Q: What is the starting design, and how does it sit on its target?

The target, an ATP cone domain-containing protein from Sarcina: MQVRKRNGFIRNFKTIKIEHSIINSANDVGIFLTESDIKLLVHEILYMITKVHKDSLSRVISTYELKGMVYCALINEGFSEVAESYMDIAFRKYS

The starting nanobody: QVQLQESGGGLVQAGGSLRLSCAASGNPSELGRMGWYRQAPGKEREFVAAILRLGSTDYADSVKGRFTISRDNAKNTVYLQMNSLKPEDTAVYYCASGPDRYWGQGTQVTVSS

Modelled complex:
Amino acid sequence: MQVRKRNGFIRNFKTIKIEHSIINSANDVGIFLTESDIKLLVHEILYMITKVHKDSLSRVISTYELKGMVYCALINEGFSEVAESYMDIAFRKYS
Amino acid sequence: QVQLQESGGGLVQAGGSLRLSCAASGNPSELGRMGWYRQAPGKEREFVAAILRLGSTDYADSVKGRFTISRDNAKNTVYLQMNSLKPEDTAVYYCASGPDRYWGQGTQVTVSS
């Protein structure tokens, strides 16, 4: 799966970048996430991507779409403070 | 505010089975990710299993294939089915929820050889 950046540049999707973004967002609000929390959230995000894109991880996805899915996963699993922190950082900085 | 109550612990022979329950009350509509942890005497608390609101599960390597986590969202209850129990599974088992980590009081599981 690839991600289209706001400058038009296409880069390979790396789950580690999502993990770091979630961890940083949690740290900013003083919430600790376990390794299991992060693993399961990433799995849910990948599931959302495949559900919308017909199991195709080779498709190019926009950074805005990806960030929206991360936000939704966080909300769905009861990490609302982390979700708000994530949305505030992700969208304020042009994603 | 969420309150968690574990039940189902006890004494069982090696090779046996137990089913733990974790009932949530208070404001359980905010429950998302739920987990089971355990602590043996003199050891740090360790992760056992977790289940997301949407049903995805994760397990510690030491229990994979023997333990099954499940949830009944209508009853606000999470279960841990423990099969093929070993003496090293002896611990107090704790149920936990969410990022604020609401915790139950624990239930003792003792596996005799």

A: All structures and binding outcomes here are computed, not measured. Residues are numbered sequentially along each chain, without an antibody scheme.

The nanobody sits against a largely helical surface. In CDR1, its R33 forms a salt bridge with target D37, lies against F79 and hydrogen-bonds to E77 through the backbone. In CDR2, L52 and L54 cover target L40, E44 and E77, while R53, S56 and D58 make polar contacts. Framework F47 meets target S36, and P99 in CDR3 rests on target I31 and F79.

Q: How is predicted binding affected by R53H, in CDR2?

A: Negatively. The binder's R53 makes a backbone hydrogen bond to target E77, and the histidine mutant has no reliable placement. Histidine could make the same backbone bond, so that contact does not explain the loss.

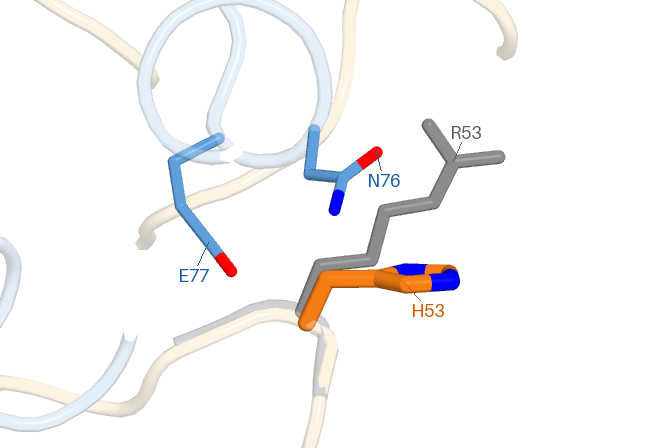
R53H beside target N76 and E77, with the old side chain gray, the new one orange and target residues blue. The close-ups each come from a single predicted structure, whose polar contacts are dashed; the text counts only contacts that most of the models share.

Q: How is L54R, next along the loop, expected to fare against the parent sequence?

A: It fares better. Leucine only leans against target E44. Arginine keeps that contact, adds a salt bridge to it and reaches target Y47. A long, positive side chain seems to suit this acidic spot on the helix. The mutant becomes the parent sequence.

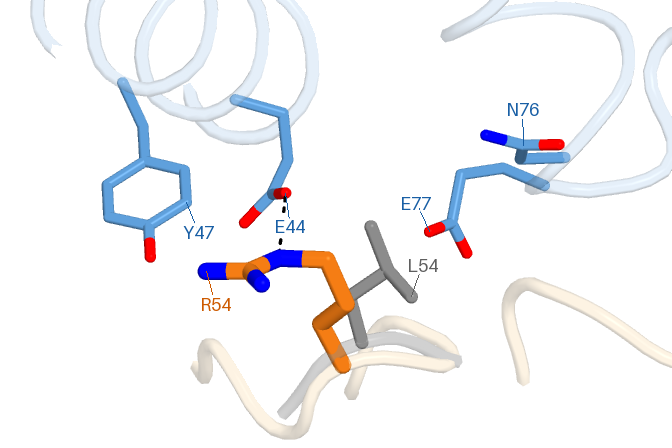
L54R with target E44, Y47, N76 and E77.

Q: Consider D58P, also in CDR2. Does it raise, lower or preserve predicted binding?

A: It lowers it sharply. The binder's D58 hydrogen-bonds to target S36, forms a salt bridge with K39 and touches L40. With proline, no convincing complex emerges. Proline cannot supply those polar interactions and may also distort the backbone.

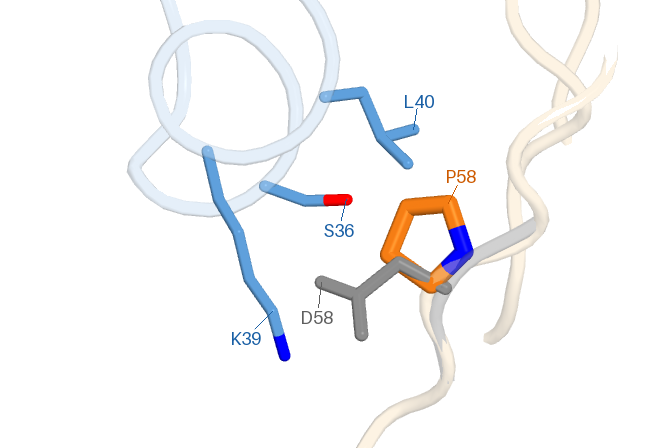
D58P, laid onto the parent's pose, with target S36, K39 and L40.

Q: What does R33H, in CDR1, do to predicted binding?

A: It weakens it greatly, and the mutant's position on the target becomes uncertain. Histidine is shorter than arginine and mostly uncharged, so it probably cannot replace the salt bridge to target D37 while also lying against F79.

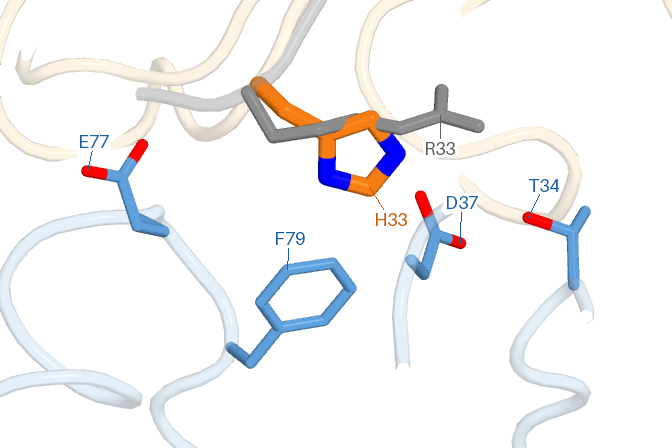
R33H, laid onto the parent's pose, with target T34, D37, E77 and F79.

Q: How does L31A in CDR1, together with R101K in CDR3, compare with the parent sequence?

A: It is predicted to bind better. Binder position 31 has no consistent target contact as leucine or alanine. At 101, lysine keeps the salt bridge that arginine makes with target E81 in the parent, and elsewhere the binder's D58 loses some packing against target S36. These contacts do not explain the gain, and neither mutation can be credited alone. Both are carried forward.

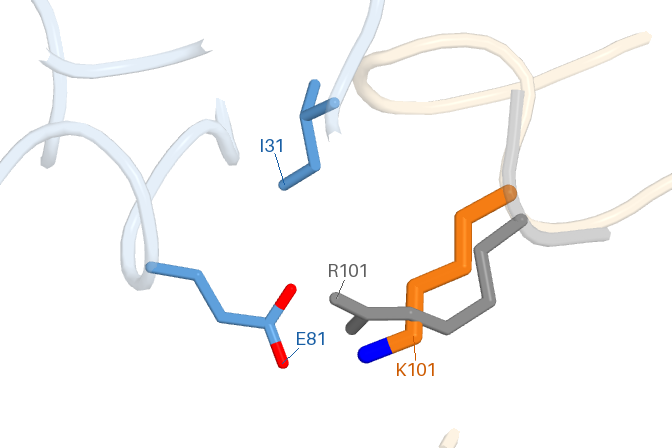
R101K with target I31 and E81.

Q: Take R33Y with G98R, in CDR3. Does modelled binding rise, fall or hold?

A: It falls steeply, with no dependable pose. Tyrosine removes the charge that pairs with target D37, while arginine adds bulk where glycine just grazes target G78 and F79. Either or both could be responsible.

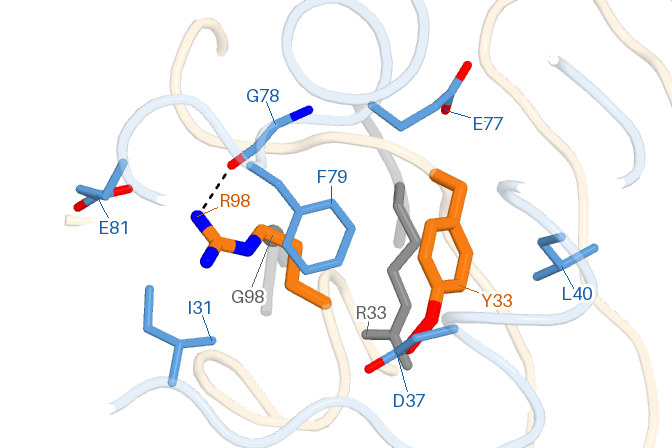
R33Y and G98R with target I31, D37, L40, E77, G78, F79 and E81.

Q: How is predicted binding affected by R54L, which restores the starting residue?

A: Negatively. In this parent, the binder's R54 forms a salt bridge with target E44, and both touches and hydrogen-bonds to Y47. Leucine only rests against E44, which supports the idea that arginine's charge and reach matter.

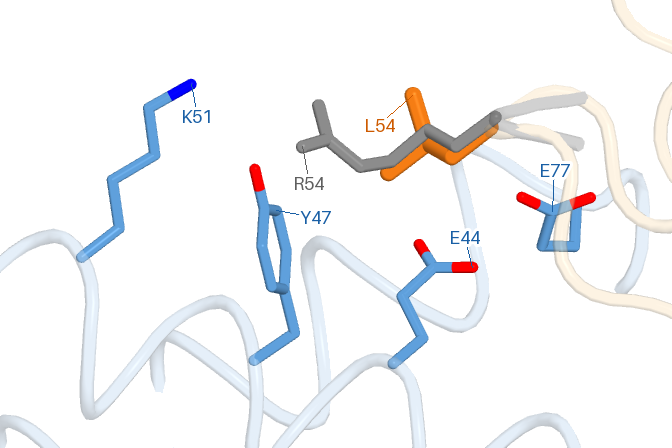
R54L with target E44, Y47, K51 and E77.

Q: How is G98I expected to fare against the parent sequence?

A: It fares worse. Isoleucine makes fuller contact with target F79 than glycine does, but the binder's P99 loses its contacts with target I31 and F79. The binder's D100 also moves away from the like-charged target D37, apparently without compensating. The branched side chain probably displaces CDR3, gaining a contact at its neighbor's expense.

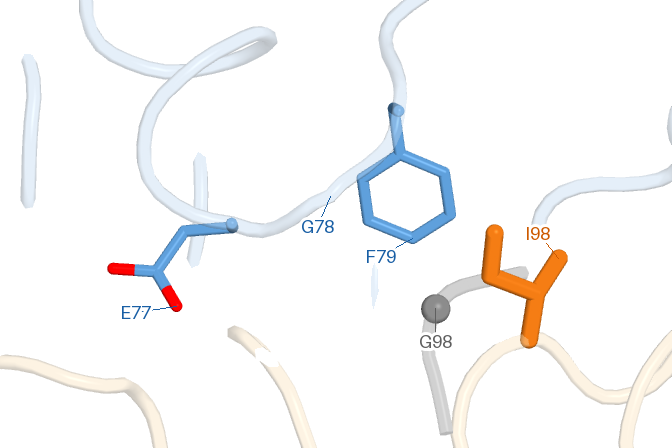
G98I with target E77, G78 and F79.

Q: Consider R53Y. Does it raise, lower or preserve predicted binding?

A: It lowers it. Tyrosine keeps the backbone hydrogen bond to target E77 but loses the one that R53 makes in this parent to the backbone of target N76. Since histidine also fares worse, arginine's flexible, hydrogen-donating side chain may suit this helix end better than a ring.

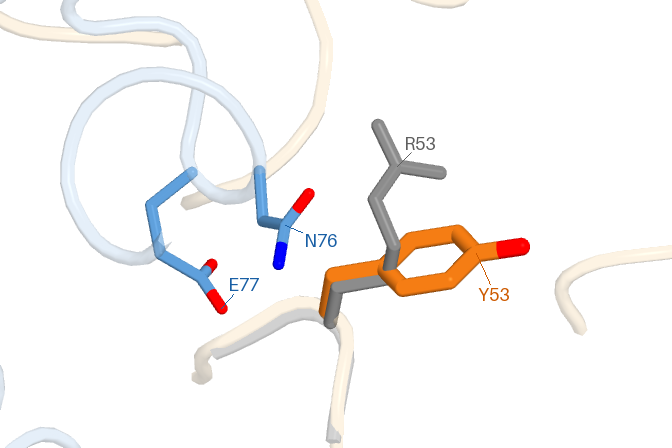
R53Y with target N76 and E77.

Q: What does S56V, in CDR2, do to predicted binding?

A: It improves it. Serine hydrogen-bonds to target H43 in the starting design, but in this parent it only brushes L40, H43 and E44. Valine settles against L40 and H43, probably because a small nonpolar side chain covers the leucine and the histidine ring better. S56V joins the parent sequence.

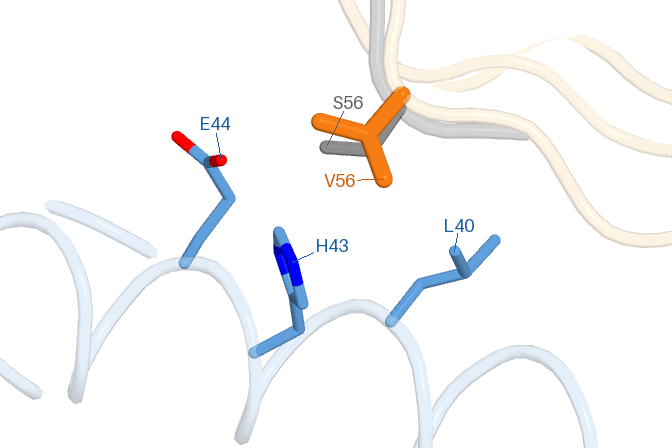
S56V with target L40, H43 and E44.

Q: How does E30D in CDR1, combined with R54Y, compare with the parent sequence?

A: It is predicted to fare far worse. The binder's E30 skims target G78, whereas aspartate makes no lasting contact. Tyrosine at 54 touches target N76, giving up the E44 salt bridge and the Y47 contact. That looks like the larger loss, though this mutant alone cannot separate the two mutations.

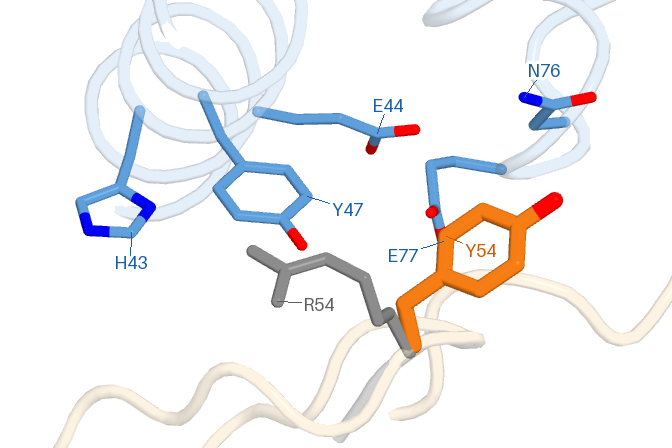
R54Y with target H43, E44, Y47, N76 and E77.

Q: Take G98F. Does modelled binding rise, fall or hold?

A: It falls sharply, and the mutant has no well-defined placement. The binder's G98 lies just within reach of target E77, G78 and F79. As with isoleucine, there seems to be too little room, or the loop may need glycine's backbone flexibility.

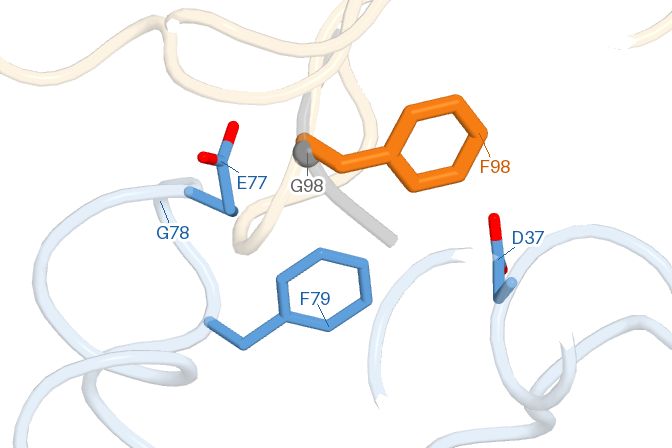
G98F, laid onto the parent's pose, with target D37, E77, G78 and F79.

Q: How is predicted binding affected by E30D alone?

A: It isn't, really. Losing the faint contact with target G78 appears to cost little, which points to R54Y as the main cause of the double mutant's drop. The parent sequence keeps E30.

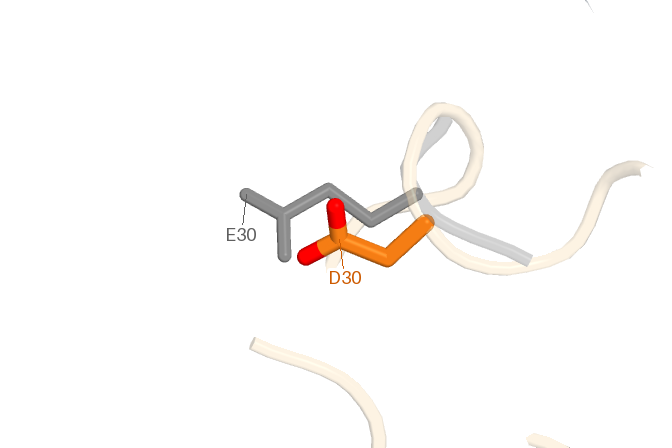
E30D, with no target residue close enough to be drawn.

Q: How is R33I expected to fare against the parent sequence?

A: It fares far worse. Isoleucine keeps the backbone hydrogen bonds to target E77, still touches E77 and F79, and adds contacts with L40 and L41. The salt bridge to target D37 is gone, however, and extra hydrophobic contact seems unable to replace it.

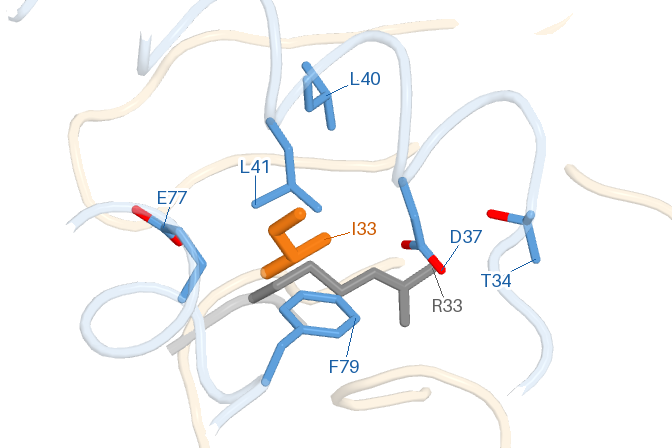
R33I with target T34, D37, L40, L41, E77 and F79.

Q: Consider R54F. Does it raise, lower or preserve predicted binding?

A: It lowers it greatly. Phenylalanine lies against target E44 but cannot pair with its charge, and the contact with Y47 disappears. Bulk alone does not appear to stand in for arginine.

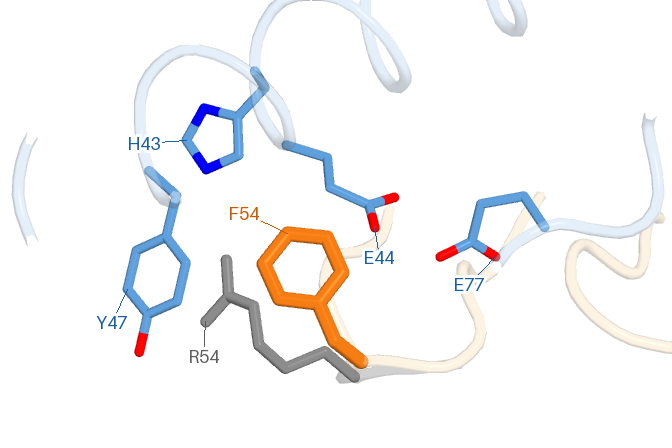
R54F with target H43, E44, Y47 and E77.

Q: What does R33S do to predicted binding?

A: It weakens it severely, leaving no trustworthy pose. Serine is uncharged and probably too short to span target D37 and F79. Small, aromatic and hydrophobic replacements at binder position 33 all lack the long, positive side chain, the likeliest common cause.

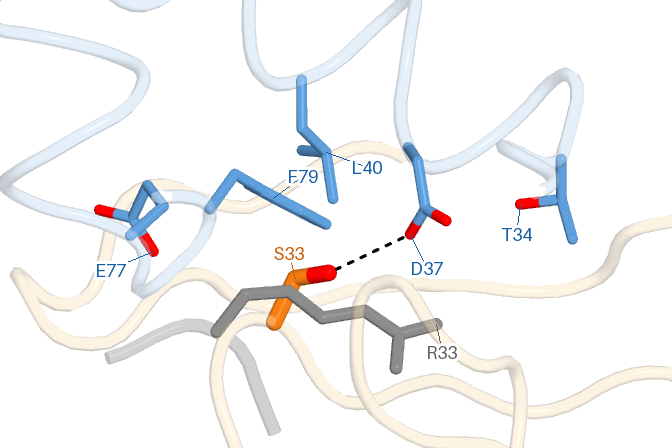
R33S, laid onto the parent's pose, with target T34, D37, L40, E77 and F79.

Q: How is R54L expected to fare now that the parent sequence carries V56?

A: It fares far worse. Leucine again keeps only its packing against target E44, losing the salt bridge and the Y47 contact. The drop is larger than in the earlier parent, and the contacts do not show why.

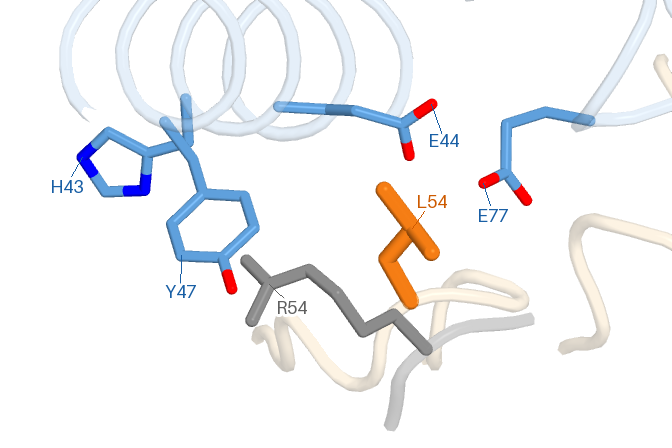
R54L with target H43, E44, Y47 and E77.

Q: Which design comes out best overall?

A: The one carrying L31A, L54R, S56V and R101K. It is predicted to bind far better than the start, with moderate confidence in the modelled interface.

Its sequence: QVQLQESGGGLVQAGGSLRLSCAASGNPSEAGRMGWYRQAPGKEREFVAAILRRGVTDYADSVKGRFTISRDNAKNTVYLQMNSLKPEDTAVYYCASGPDKYWGQGTQVTVSS

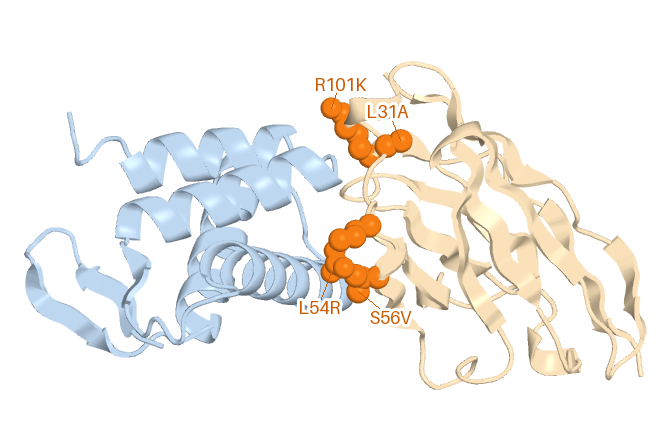
The whole final complex, with the target pale blue, the binder pale orange and the side chains that differ from the start as orange spheres.

Q: What does this target want from a binder?

A: The predictions favor long, positive side chains facing its acidic residues: arginine at binder position 33 for target D37, and at 54 for target E44 and Y47. They also favor arginine at 53, by target N76 and E77, and aspartate over proline at 58, facing target S36 and K39. Lysine or arginine at 101 can pair with target E81.

Among the nonpolar contacts, they favor valine at 56, against target L40 and H43, and glycine at 98, which appears to let P99 rest on target I31 and F79. The binder's F47 and L52 also line the interface, but their alternatives are untested.

The predictions argue against rings at 53, bulk at 98 and, above all, trading the salt bridges at 33, 54 or 58 for uncharged side chains, even when new contacts form.